Biochemist: The target is an HK97 gp10 family phage protein from Hyphomicrobiales.

Target sequence: MGNDGLDDLMKAFDRVKKAPRDAVLKALATSAESIASTQRVLAPQDTGALKQSITVTMPGQSTPPYSQPGGNRVAGPAEVIITVGDADTRYPHIIEYGTSKADAQPFFWPGFRLQRKRAQQRIDRAGRKAIRDAWKGTTSQ

Starting minibinder: QFNESPKEKALRIARSKGPEALRLARALIRKYEERKRKEGGEEDEEERFLFYLFVIAVVEKPSQ

The two are predicted to dock like this:
């Protein structure tokens, strides 16, 4: 049955649309933690405060003040944000990009890039699985 | 590449499944978007993301 009618498919979506939220959020959080862990490994070894300032912000919460990228903001309901820096650690851009007197030691964006594809795959897999599982529940024999 | 929206991804996957899958995906998306417009146009980004994952599940499901 390749086509059940558009109205039937919309009803199926309405029935199942709440079930995948938790699974997707969990996958987002797991991915963010994996990215942050990689960033901490890549950060220069004498920068314990910098490593500690790498923060995963969950939906509805605010990023630390003076954090980067994007500055202080509130995470949306389906958004998890990874930042570096806070009120006590305001130098991440200097370490990441360097200055005229000090070479760059990049860590934040390389850590994100190393994990990005795995993170996208985890989120997509979790969401698709949660939808399929919920849809099976509506069409069980 | 990395800035592909969930809608664009759903249409890309549907296109790869053939012209009937693409027509189904477009029809579902049109019906959903029309419904959201009638509801006053309030944004529910989470629901929209989940809807596009649902479209992908529909076009990937073998038919009988």

Structural biologist: All structures and outcomes here are computed predictions, untested by experiment.

Biochemist: The first step puts Tyr32→Phe, Phe51→Leu and Phe54→Leu into the binder. What happens?

Structural biologist: Predicted affinity is much lower, and the complex cannot be modelled reliably. In the parent sequence, Tyr32 touches the target's Met10, Phe51 covers Met10 and Phe13, and Phe54 sits among Leu9, Ala12, Phe13, Ile131 and Trp135. Smaller leucines may underfill this hydrophobic patch, though no mutation can be blamed individually.

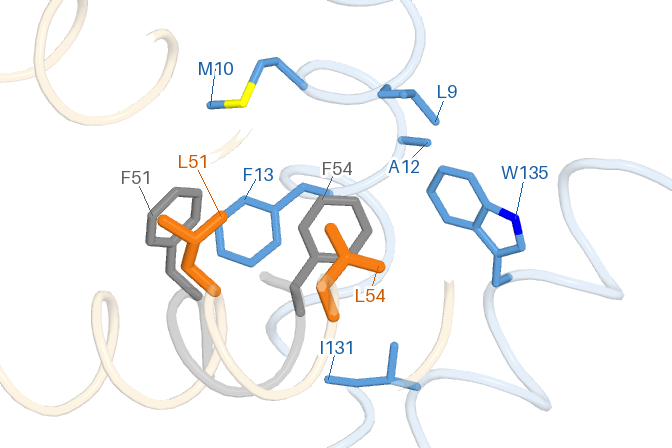
Phe54→Leu and Phe51→Leu near target Met10, Phe13 and Trp135, with old side chains gray, new ones orange and target residues blue. Each close-up shows one of several predicted models, with close polar atoms joined by dashes; the discussion ignores those that don't recur across predictions.

Biochemist: What about Phe2→Leu, near the binder's N-terminus?

Structural biologist: Predicted affinity is essentially unchanged, so the parent sequence stays. Phe2 has no consistent partner, and leucine only grazes the target's Arg116. This loop position seems to contribute little.

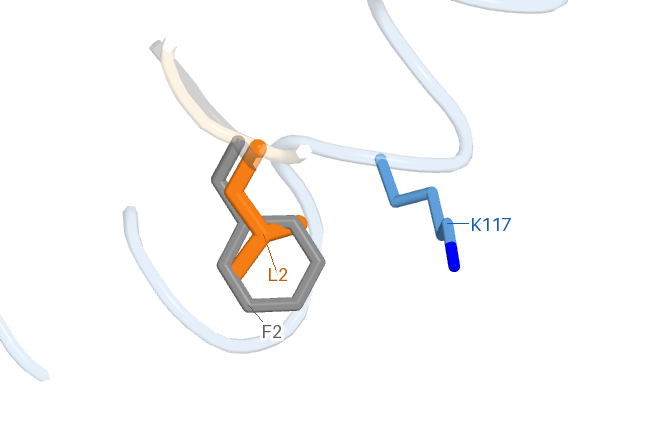
Phe2→Leu near target Lys117, with the old binder laid onto the new pose.

Biochemist: And Glu47→Tyr, Phe54→Leu and Val58→Pro, all in the binder's third helix?

Structural biologist: They give much lower predicted affinity and no dependable binding mode. Tyrosine cannot keep Glu47's salt bridge to the target's Lys17, and the Phe54 ring is gone again. Proline may also distort the helix where Val58 meets the target's Leu9 and Trp135.

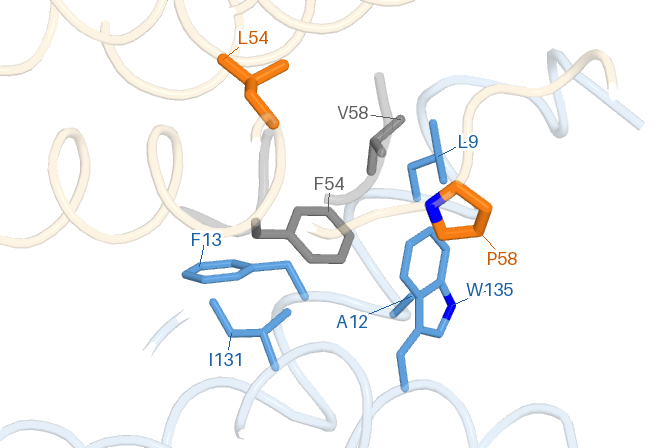
Phe54→Leu and Val58→Pro, laid onto the earlier design's pose, near target Leu9, Phe13 and Trp135.

Biochemist: How does the binder fare with Leu53→Arg and Ile56→Trp?

Structural biologist: Predicted affinity is lower, with the binder's placement uncertain. In the parent sequence, Leu53 lies against the target's Gly127 and Ile131, while Ile56 brushes Arg128. A new positive charge could repel that arginine, or tryptophan could crowd it.

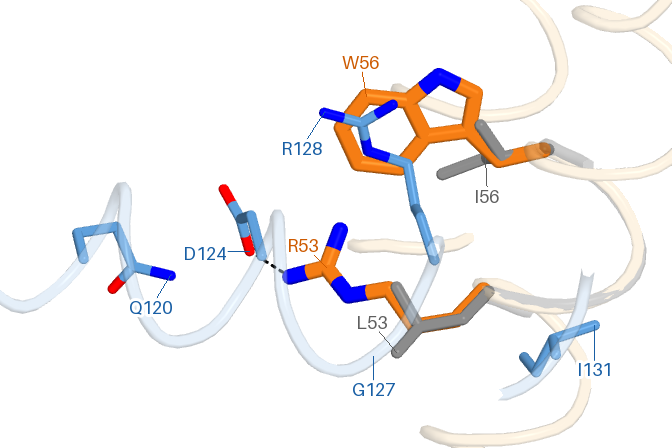
Leu53→Arg and Ile56→Trp near target Gly127, Arg128 and Ile131.

Biochemist: Next come Phe2→Thr, Leu53→Ser and Lys61→Trp.

Structural biologist: Predicted affinity is lower here too, and no arrangement is convincing. Serine may be too short to cover the target surface under Leu53, and tryptophan may fit poorly where the binder's Lys61 rests against the target's Trp135. Their effects cannot be separated.

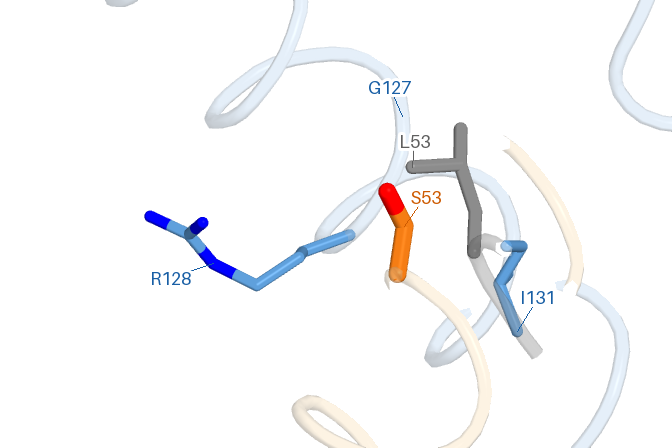
Leu53→Ser beside target Gly127, Arg128 and Ile131.

Biochemist: What do Glu47→Tyr and Ser63→Ile do?

Structural biologist: The pair has lower predicted affinity, without a trustworthy model of the complex. The binder's Ser63 has no regular partner, whereas Glu47 touches the target's Phe13 and pairs with Lys17. Losing that charge pair is the likelier cause.

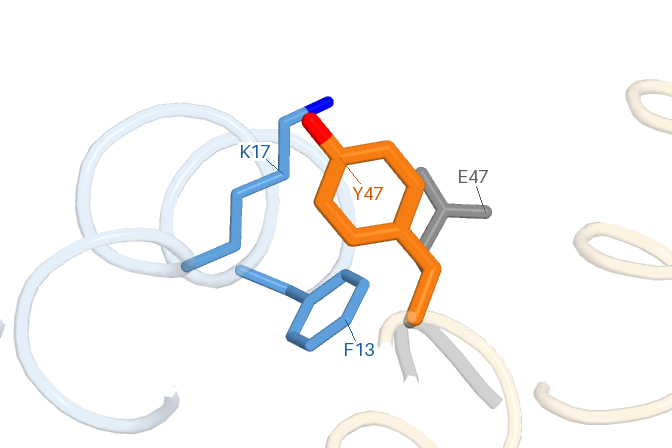
Glu47→Tyr beside target Phe13 and Lys17.

Biochemist: And Leu53→Gln by itself?

Structural biologist: Predicted affinity is higher, and this becomes the parent sequence. Glutamine keeps leucine's contact with the target's Gly127 but trades Ile131 for Arg128, which the binder's Ile56 now also meets more fully. A neutral, polar side chain plausibly suits this charged edge of the hydrophobic patch.

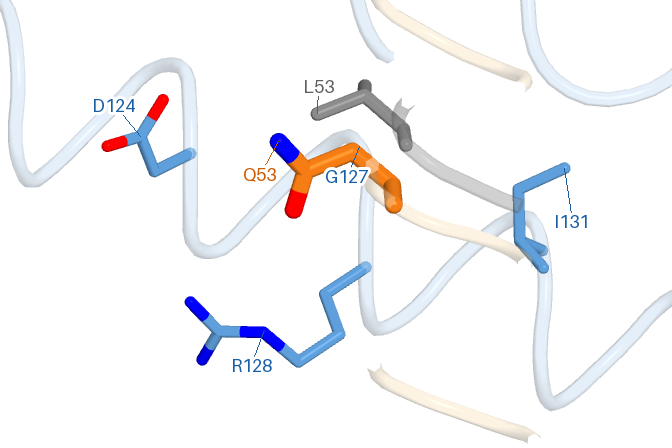
Leu53→Gln among target Asp124, Gly127, Arg128 and Ile131.

Biochemist: Building on that, what about Glu46→Phe and Ala57→Val?

Structural biologist: Predicted affinity is higher again, so both carry forward. Phe46 gives up glutamate's salt bridge to the target's Arg21, but still lies against Arg21 and Ala78 and adds Val24. Val57 extends alanine's contact with Trp135 to Arg128 and Arg132. Nearby, the binder's Gln53 shifts from Gly127 toward Asp124, and its Asp44 also loses a salt bridge to Arg21. Extra buried nonpolar surface probably outweighs the losses, though either mutation could be responsible.

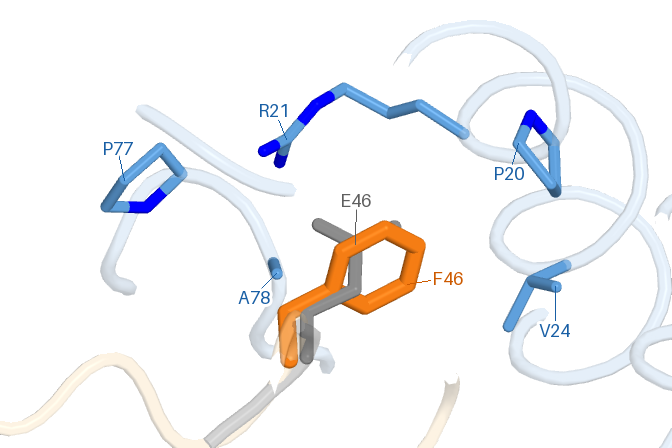
Glu46→Phe near target Arg21, Val24 and Ala78.

Biochemist: Does Arg30→Lys, in the binder's second helix, matter?

Structural biologist: Predicted affinity is about the same, and it is not kept. Both side chains are positive, and neither steadily engages the target.

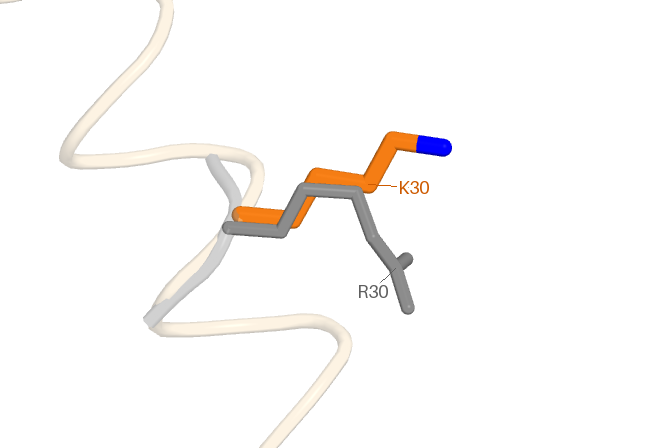
Arg30→Lys, with no target residue close enough to draw.

Biochemist: What comes of Leu50→Phe with Phe54→Ile?

Structural biologist: Much lower predicted affinity, and the binder finds no clear position. Leu50 touches the target's Pro20 in the parent sequence, and a ring may be awkward there. Isoleucine, meanwhile, probably cannot span both target helices from Phe13 to Trp135 as Phe54 does.

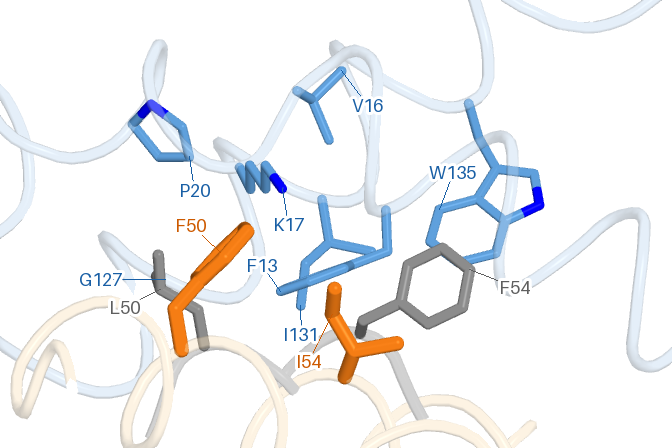
Leu50→Phe and Phe54→Ile near target Phe13, Pro20, Ile131 and Trp135.

Biochemist: Now take Arg35→Ile, Phe49→Met and Phe54→Tyr.

Structural biologist: Predicted affinity is lower. Tyr54 keeps most of phenylalanine's neighbours and hydrogen-bonds to the backbone of the target's Leu9, but loses Ala12. Ile35 forfeits arginine's salt bridge to the target's Asp14, and Met49 lets go of Val24, Ile123 and Asp124. Those losses could explain the result even if tyrosine is tolerated.

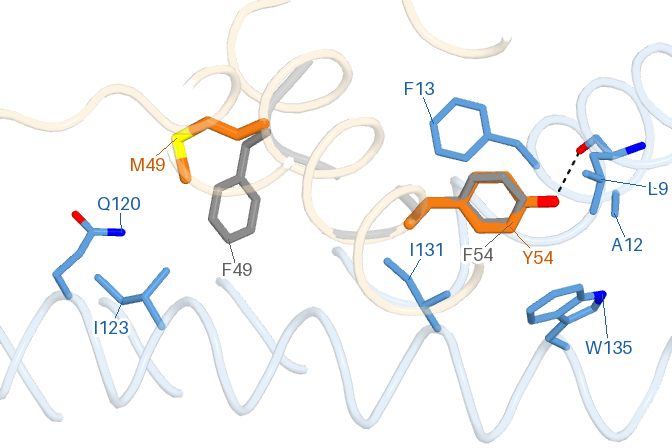
Phe54→Tyr and Phe49→Met near target Leu9, Phe13, Ile123 and Trp135.

Biochemist: And Glu47→Ala with Leu50→Phe?

Structural biologist: This step has lower predicted affinity. Ala47 loses the salt bridge to the target's Lys17 and scarcely reaches Phe13, while Phe50 moves from Pro20 to Val24. Small contact gains elsewhere apparently do not compensate. Every replacement of Glu47 so far accompanies a decline, although always alongside other mutations.

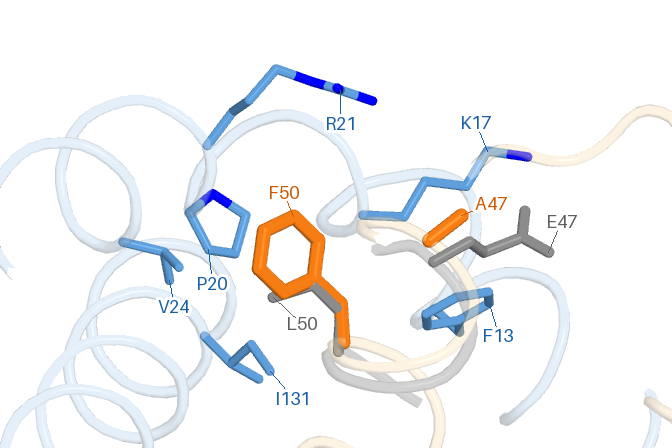
Leu50→Phe and Glu47→Ala near target Phe13, Lys17, Pro20 and Val24.

Biochemist: What about Lys61→Arg alone?

Structural biologist: Predicted affinity holds level, leaving the parent sequence as it is. Either long, positive side chain in this binder loop can lie against the ring of the target's Trp135.

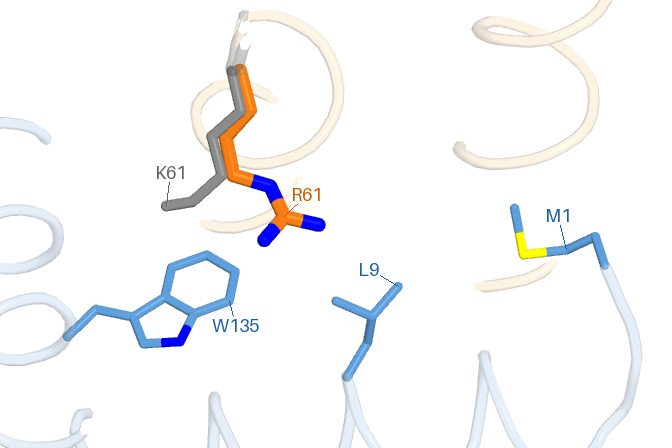
Lys61→Arg near target Met1, Leu9 and Trp135.

Biochemist: Suppose Lys61→Arg comes with Phe2→Pro and Phe51→Trp.

Structural biologist: Then predicted affinity is higher, and all three enter the parent sequence. Trp51 covers the target's Met10 and Phe13 with a larger ring, while the binder's Arg35 gains Met10 and its Leu50 gains Phe13. Arg61 stays against Trp135, and Pro2 loses a backbone hydrogen bond that Phe2 makes to Arg116 in the preceding model. Since Lys61→Arg alone is neutral, tighter packing around Trp51 is a plausible explanation, but Pro2 may contribute.

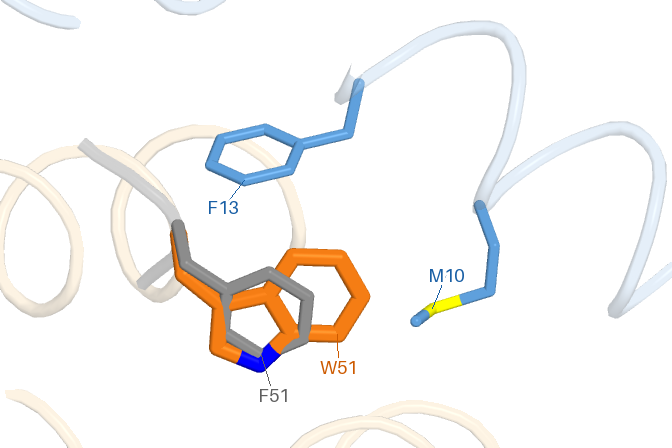
Phe51→Trp beside target Met10 and Phe13.

Biochemist: How about Leu50→Met and Phe54→Pro?

Structural biologist: Predicted affinity is far lower, and the docking becomes unreliable. Proline removes the ring at the centre of the interface and probably disrupts the binder's helix. That could mask any effect of methionine where Leu50 meets the target's Phe13 and Pro20.

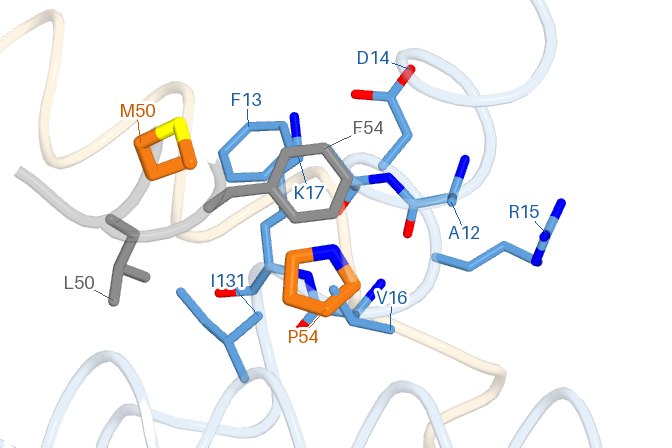
Phe54→Pro and Leu50→Met, laid onto the earlier design's pose, near target Ala12, Phe13 and Ile131.

Biochemist: What follows from Phe46→Trp and Gln53→Trp?

Structural biologist: Lower predicted affinity. Trp46 keeps the same target neighbours. Trp53 reaches more of the target, including Val24 and Ile123, and swaps the hydrogen bond Gln53 now makes to Arg128 for one to Asp124. However, the binder's Phe49 loses Val24, Ile123 and Asp124, so the new ring seems to displace an existing one.

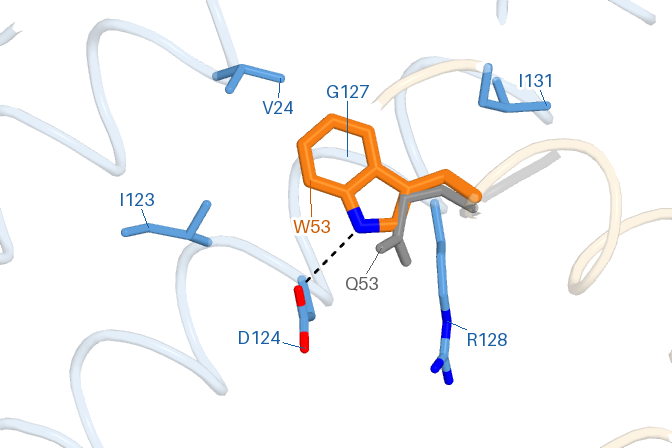
Gln53→Trp near target Val24, Ile123, Asp124 and Arg128.

Biochemist: And Leu24→Glu, Arg35→Tyr and Phe49→Val in the binder?

Structural biologist: Predicted affinity is much lower, with no credible bound structure. Glutamate puts a charge where Leu24 skims the target's Leu6 and Leu9, tyrosine cannot form Arg35's salt bridge to Asp14, and valine has less reach than Phe49 toward Ile123. Any of these could hurt.

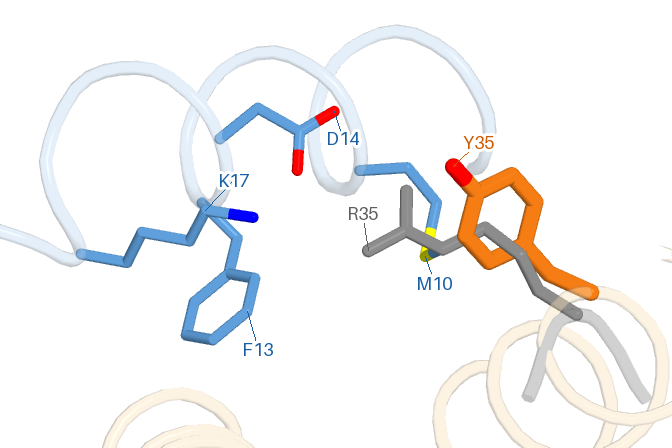
Arg35→Tyr near target Met10, Phe13, Asp14 and Lys17.

Biochemist: What about Val57→Ile, Val58→Glu and Arg61→Met?

Structural biologist: Together they give far lower predicted affinity. All three positions lose contact with the target's Trp135. Ile57 meets Ile131 instead, Glu58 keeps only Leu9, a poor partner for a charge, and Met61 has no lasting contact. Uncovering Trp135 is the likely cost.

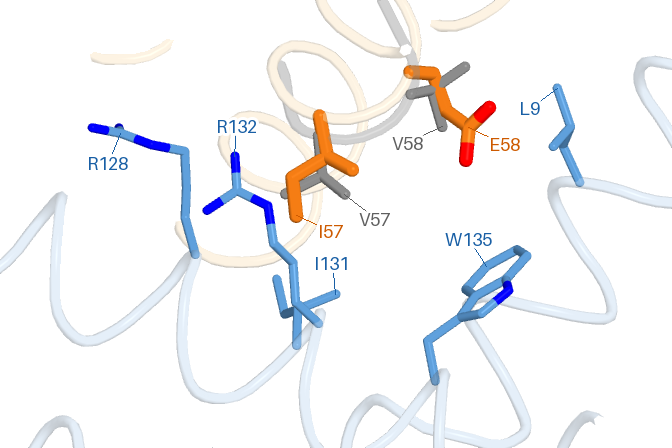
Val57→Ile and Val58→Glu near target Leu9, Ile131 and Trp135.

Biochemist: Which design is best overall?

Structural biologist: The one carrying Phe2→Pro, Glu46→Phe, Phe51→Trp, Leu53→Gln, Ala57→Val and Lys61→Arg. Its predicted affinity is much higher than the starting binder's, and its interface is modelled with confidence.

Final sequence: QPNESPKEKALRIARSKGPEALRLARALIRKYEERKRKEGGEEDEFERFLWYQFVIVVVERPSQ

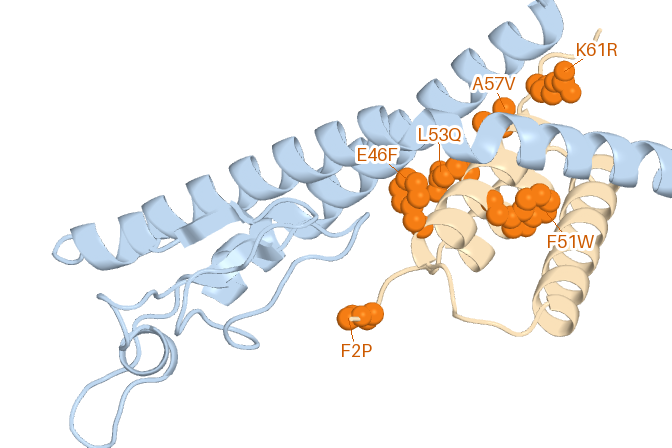
The final complex, with the target pale blue, the binder pale orange and side chains that differ from the start as orange spheres.

Biochemist: So what does this target want from a binder?

Structural biologist: The predictions favor a hydrophobic face on the binder's third helix, centred on Phe54 between the target's Phe13, Ile131 and Trp135. They also favor large rings at binder position 51 over Met10 and Phe13, at 46 beside Arg21 and Val24, and at 49 against Ile123. Leucine serves at 50, while valines at 57 and 58 and lysine or arginine at 61 enclose the target's Trp135.

Around the rim, they favor neutral, polar Gln53 beside the target's Arg128, with binder Glu47 paired to Lys17 and binder Arg35 to Asp14. They disfavor nonaromatic residues at 54, prolines in that helix, charges against the hydrophobic patch and bulk at 53 that displaces Phe49. Most of these preferences are inferred from grouped mutations, and Leu53→Gln is the only predicted gain traced to a single one.